Designing a minibinder against a HypC/HybG/HupF family chaperone

The surface our binder covers runs from the target's N-terminal loop, across several strands, and along its C-terminal helix, mixing hydrophobic side chains with charged ones and exposed backbone. The target is a bacterial HypC/HybG/HupF family hydrogenase formation chaperone, and the binder is an 89-residue helical protein that meets it mainly through helices 2 and 3.

Target sequence: MCLALPLKVTSLSKNQAVMEDGRMVNCSLVKKVKMGDWLMVKSNLAVAKLTPSEAKSMCSALREISNGIKA

Starting binder: DREFREFARQFRRFFRRARRRMRRRRGGRRRRKIRILERIFQLVALQLRIIIRRVRRDKRSDEESREILKIIFEIMAAAAESILSILKD

All structures and binding effects here are computed estimates, untested by experiment. Each candidate is made from the running best and compared with it. Substitutions are always in the binder, and target residues are identified as such.

Problem. Judge the R39→H + I71→T variant: does predicted binding drop?

Solution. No, it climbs. On helix 2, H39 still rests against target E64 and I65, although arginine's salt bridge is gone. On helix 3, T71 keeps target K42 and V47 while releasing L45. A small polar residue may suit the neighboring lysine, but neither change is tested alone. Both carry forward.

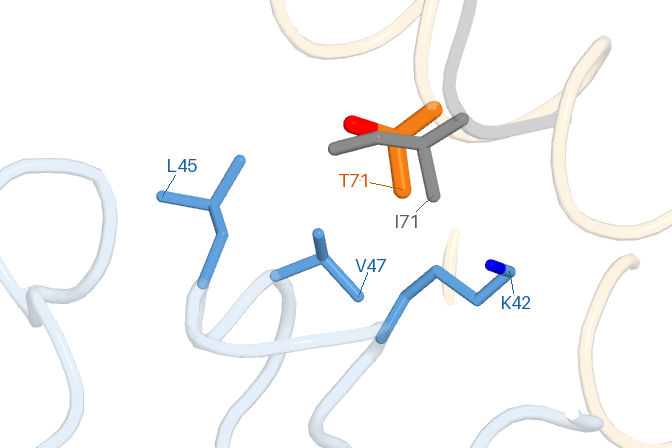
I71→T beside target K42, L45 and V47, with the old side chain gray, the new one orange and target residues blue. Only one of the repeated predictions is pictured each time, with dashes for its possible hydrogen bonds; the text goes by what most predictions agree on, which may be fewer bonds.

Problem. Weaker or stronger: the binder with I40→V + I50→V + I86→V?

Solution. Weaker, the models predict. On helix 2, V40 keeps target I65, but V50 no longer reaches target M40. Position 86 has no lasting contact. Binder R54 also shifts, giving up its salt bridge to target E54 and changing backbone partners, so the cost may extend beyond the shortened side chains.

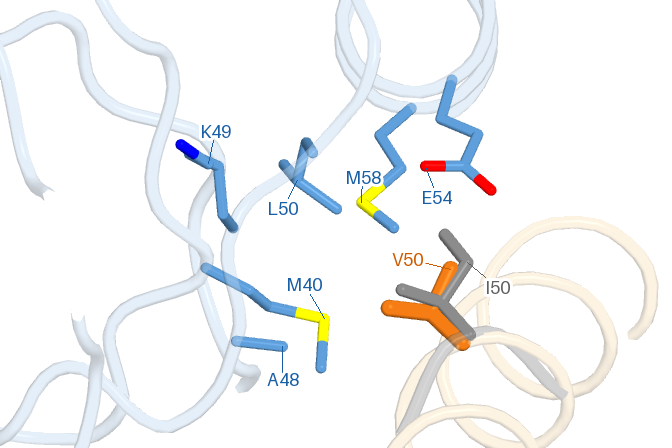
I50→V with target M40, L50 and E54.

Problem. Does the I36→T + E67→L + L84→A variant bind less well than the running best?

Solution. No, about as well, by prediction. T36, on helix 2, stays by target G68 and exchanges I69 for I65. L67, on helix 3, loses target L29 and only grazes L45, while position 84 remains out of contact. The running best stands.

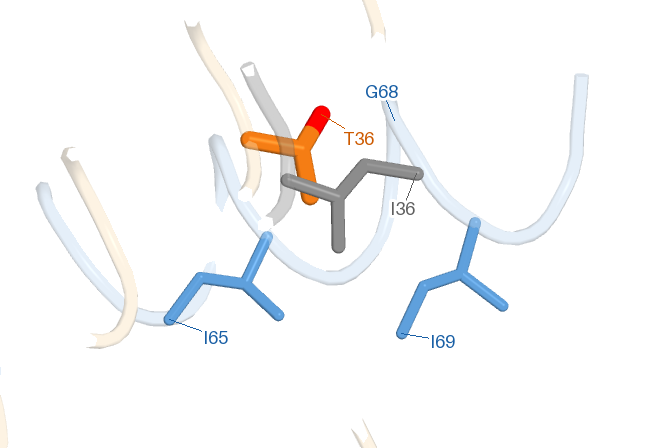
I36→T with target I65, G68 and I69.

Problem. Does L46→T + T71→S + E81→D bring about stronger binding?

Solution. No, predicted binding weakens sharply. All three side chains shrink. L46, on helix 2, lay against target S57 and M58, whereas threonine hardly reaches M58. On helix 3, S71 loses its hold on target K42 and V47, and D81 leaves target M1. Thinner packing across both helices is the likely cause.

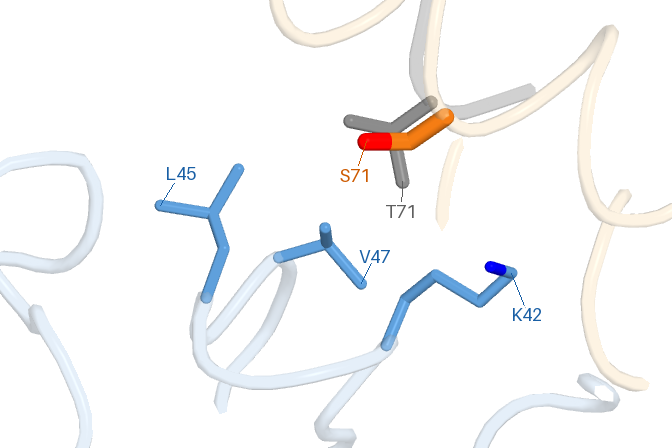
T71→S with target K42, L45 and V47.

Problem. Would Q47→R + R54→N + A77→Q make a stronger or a weaker candidate?

Solution. Much weaker, the modeling suggests. In the middle of helix 2, R47 preserves glutamine's hydrogen bond to the backbone of target A4, but brings a charge beside target M40 and M58, which may be costly. Farther along, N54 retains the bond to target K49's backbone without the salt bridge to target E54. Q77, on helix 3, loses target M1.

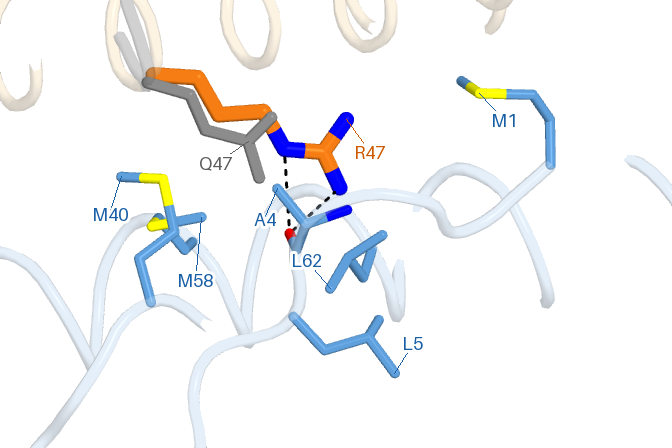
Q47→R with target A4, M40 and M58.

Problem. Judge the I40→R + L46→R + R54→Y variant: does predicted binding drop?

Solution. Yes, steeply. R40 abandons target I65, and R46 trades packing against target M58 for a hydrogen bond to S57. Y54 reaches target V30, A48 and K49 and bonds to K31's backbone, but forfeits arginine's polar links. These new contacts probably cannot repay replacing two hydrophobic residues with charges.

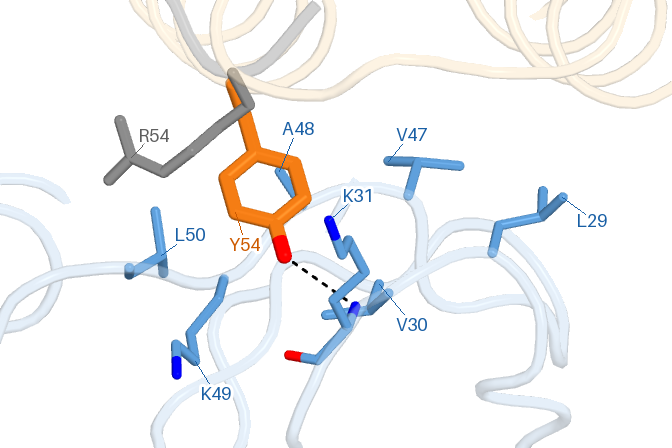
R54→Y with target V30, K31, A48 and K49.

Problem. Weaker or stronger: the binder with E67→I + A78→D + S82→L?

Solution. Stronger, by prediction. All three lie on helix 3. A78 sat against target M1 and L3, whereas D78 meets C2 and forms a salt bridge with K42. Where serine brushed target L3, L82 contacts M1. I67 touches target L29 and L45 more lightly than glutamate did. Pairing an acid with lysine and a leucine with methionine plausibly helps, and all three substitutions carry forward.

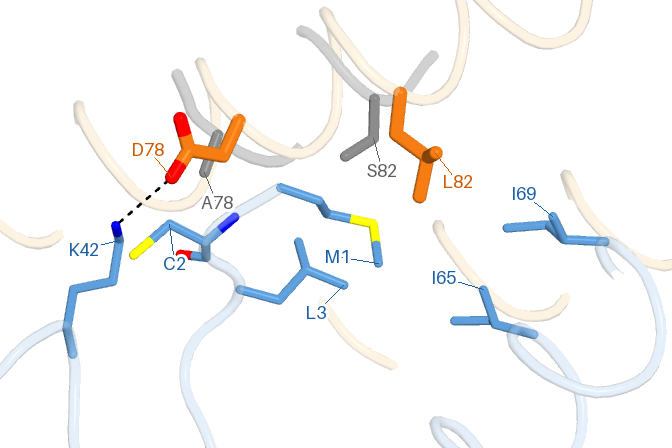
A78→D and S82→L with target M1, C2, L3 and K42.

Problem. Does the I40→V + L43→V + Q47→H variant bind less well than the running best?

Solution. Yes, less well in the models. L43, central to helix 2, spans target M58, A61, L62 and I65. Valine picks up target L3 but loses M58 and I65, probably for lack of reach. V40 and H47 retain their predecessors' contacts, while binder I51 loses target V47 and binder R54 loses its salt bridge.

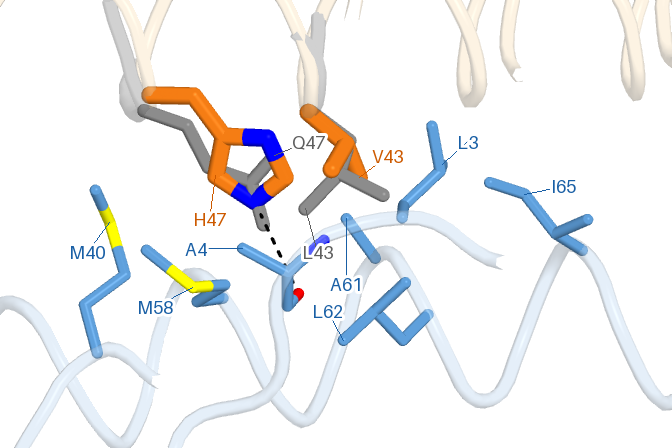
L43→V and Q47→H with target A4, M58, L62 and I65.

Problem. Does H39→R + I40→M + Q47→H bring about stronger binding?

Solution. No, computed binding weakens. R39 regains its salt bridge to target E64 and adds a hydrogen bond to S60. Binder M40 stays on target I65, and H47 keeps the bond to target A4. Yet binder I51 and R54 suffer the same losses as before. Both candidates contain H47, so its ring may disturb the fit farther along the helix.

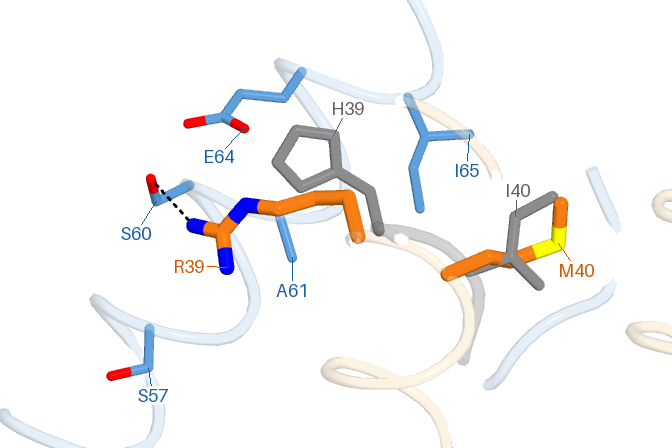
H39→R and I40→M with target S60, E64 and I65.

Problem. Would I36→T + Q42→E + E81→A make a stronger or a weaker candidate?

Solution. Stronger, the models suggest. T36 again exchanges target I69 for I65, and this time binder L82 gains I69. Positions 42, on helix 2, and 81, on helix 3, have no lasting contact before or after. Since T36 also appeared in a neutral candidate, its benefit may depend on L82. All three carry forward.

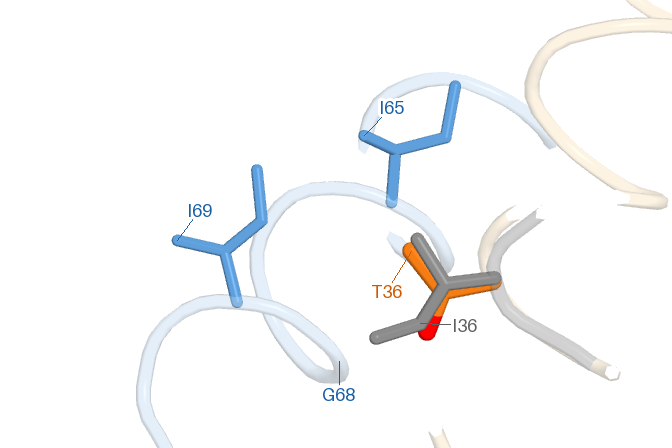
I36→T with target I65, G68 and I69.

Problem. Judge the T36→Y + R54→E + I86→M variant: does predicted binding drop?

Solution. Yes, by a wide margin. Y36 keeps target G68 but loses I65, and binder R32 comes away from target G68 and A71, perhaps displaced by the ring. Binder E54 touches target A48 but loses the bond to K49's backbone and the salt bridge to target E54, which may now repel it. M86 stays out of contact.

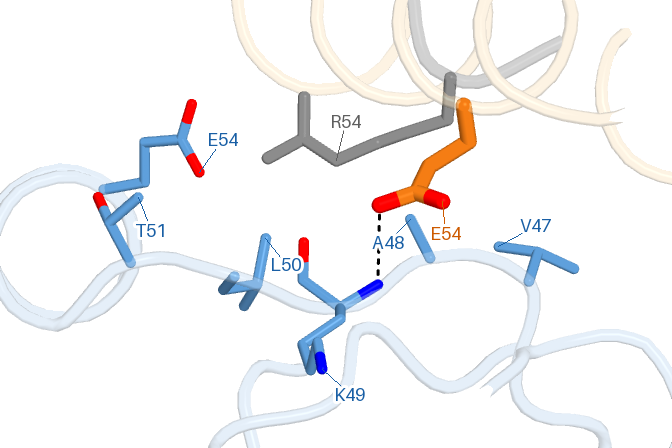
R54→E with target A48, K49 and E54.

Problem. Weaker or stronger: the binder with M22→L + G28→P + R54→Q?

Solution. Stronger, by prediction. Q54 gives up the salt bridge but keeps the hydrogen bond to target K49's backbone and rests against A48, so a positive charge appears dispensable. L22 in helix 1 and P28 in the following loop stay clear of the target, though proline may stiffen that loop. Asparagine made the same contacts at 54 in a much weaker candidate, so contacts alone cannot explain the gain. All three carry forward.

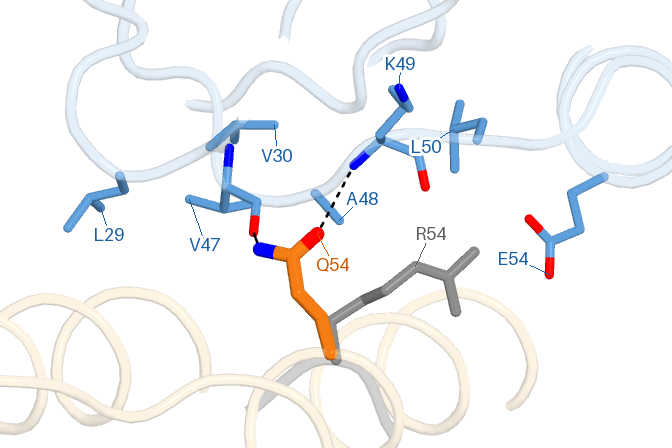
R54→Q with target A48, K49 and E54.

Problem. Does the I50→V + E74→Q + A79→N variant bind less well than the running best?

Solution. No, predicted binding is about equal. V50 swaps target M40 for M58 while keeping L50 and E54, so valine need not be harmful here. On helix 3, positions 74 and 79 only skim target K42 and L3, respectively, before and after. Nothing is adopted.

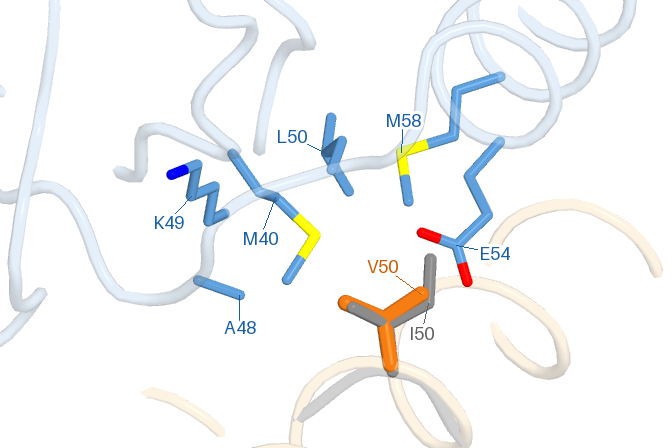
I50→V with target M40, L50, E54 and M58.

Problem. Does L48→V + E63→D + I67→L bring about stronger binding?

Solution. No, modeled binding roughly matches the running best, which stays. L67 settles more firmly than isoleucine against target L29 and L45, while positions 48 and 63 remain off the interface. Closer packing at this edge apparently adds little.

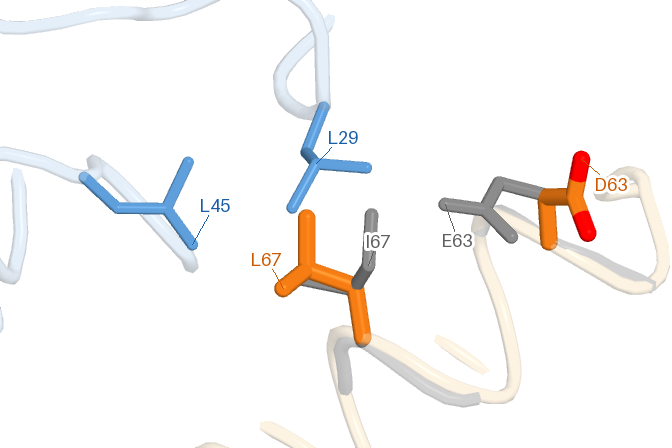
I67→L and E63→D near target L29 and L45.

Problem. Would R30→A + I40→V + E64→D make a stronger or a weaker candidate?

Solution. Neither; it looks equivalent in the models. V40 keeps target I65, D64 on helix 3 keeps target L29, and position 30 on helix 2 stays out of contact. The shorter side chains seem adequate, which suggests V40 was not the main trouble earlier. The running best is unchanged.

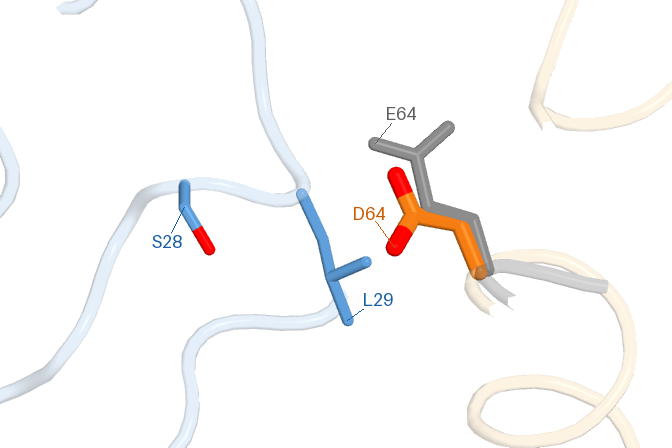
E64→D with target S28 and L29.

Problem. Judge the H39→N + L43→A + I51→M variant: does predicted binding drop?

Solution. Yes, it drops. N39 only brushes target E64 and I65, and A43 loses target M58 and L62, probably leaving hydrophobic surface poorly covered. M51, on helix 2, preserves isoleucine's contacts with target M40 and V47, so the two smaller residues are the likelier cause.

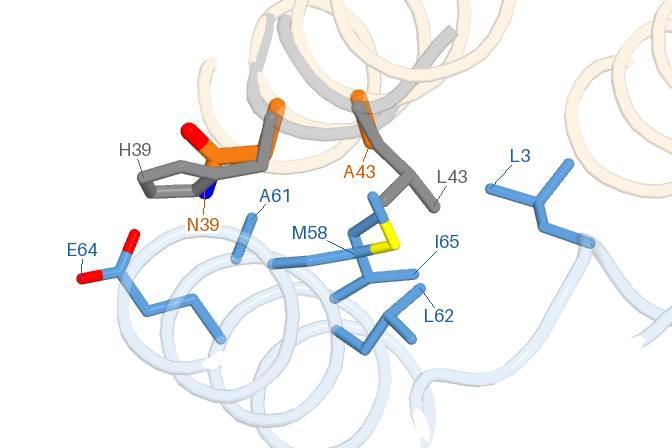
L43→A and H39→N with target M58, L62, E64 and I65.

Problem. Weaker or stronger: the binder with I50→H + D58→T + E64→Q?

Solution. Neither, by prediction. H50 keeps isoleucine's partners, target M40, L50 and E54, and this partly polar setting may be why it is tolerated. T58, in the loop before helix 3, draws closer to target K31, while Q64 keeps target L29. None carries forward.

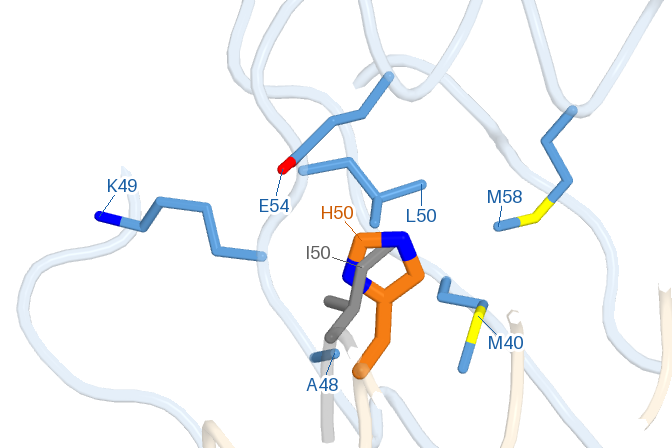
I50→H with target M40, L50 and E54.

Problem. Does the L43→Y + Q47→K + L82→Q variant bind less well than the running best?

Solution. Yes, far less well in the models. Y43 keeps leucine's contacts and hydrogen-bonds to target A4's backbone, but K47 loses its own bond there and places a charge beside target M40 and M58. Q82 keeps target M1 but loses I69. Crowding and a poorly solvated charge may outweigh tyrosine's added contacts.

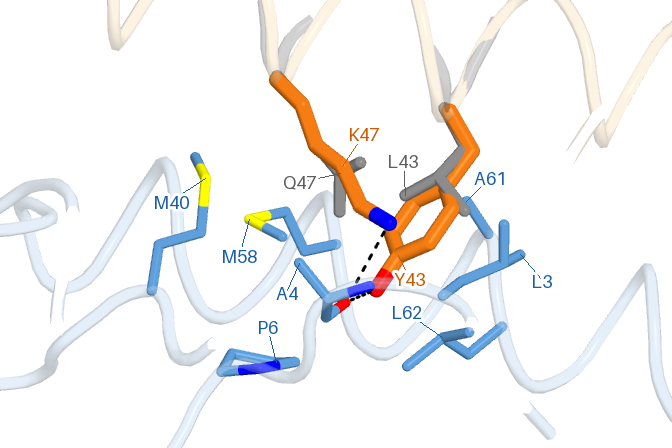
L43→Y and Q47→K with target A4, M40, M58 and L62.

Problem. Does T36→E + I40→Y bring about stronger binding?

Solution. No, predicted binding weakens greatly. E36 loses target I65. Y40 still touches it, but binder R32, L43 and L82 lose target G68, M58 and I69, respectively. A charge and a bulky ring here may unseat the binder from the target's helix.

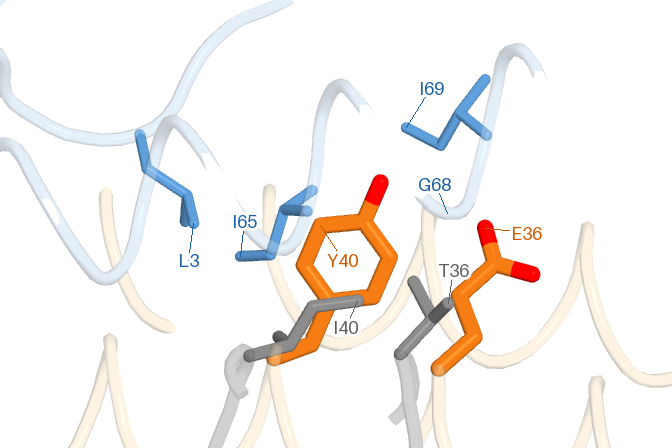
I40→Y and T36→E with target I65, G68 and I69.

The overall best is the candidate that introduced M22→L + G28→P + R54→Q, building on the three earlier improvements. Its interface is modeled with confidence, and it is predicted to bind far better than the starting design.

Final binder: DREFREFARQFRRFFRRARRRLRRRRGPRRRRKIRTLEHIFELVALQLRIIIRQVRRDKRSDEESRIILKTIFEIMADAAALILSILKD

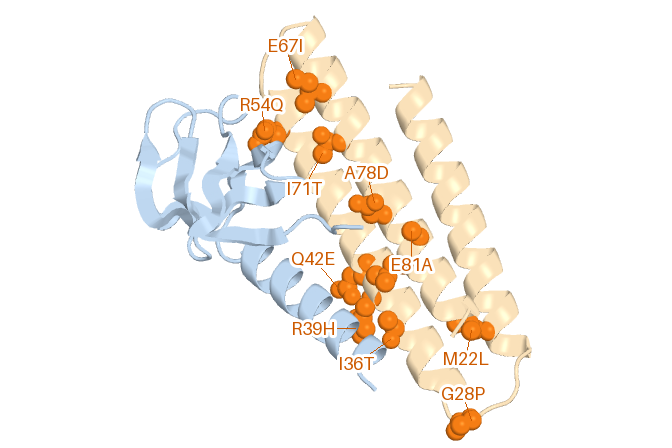
The whole final complex, with the target pale blue, the binder pale orange and side chains that differ from the start as orange spheres.

What does this target want? With the caution that substitutions always came in groups, the predictions favor a hydrophobic face on binder helix 2: isoleucine or valine at 40 against target I65, leucines at 43 and 46 around target M58, and I51 against target M40 and V47. They favor compact threonine at 36, histidine at 39, and neutral glutamines at 47 and 54 bonding to the backbone of target A4 and K49. On helix 3, they favor threonine at 71 against target K42 and V47, aspartate at 78 paired with K42, and leucine at 82 spanning target M1 and I69. Binder positions 50, 64 and 67 appear more forgiving.

The predictions disfavor shrinking binder L43, L46 or T71, putting large aromatic rings at 36, 40, 43 or 54, replacing Q47 with histidine, and introducing charges at 36, 40, 46 or 47 or an acid at 54. Side chains that fit the hydrophobic surface appear to matter more than simply adding contacts.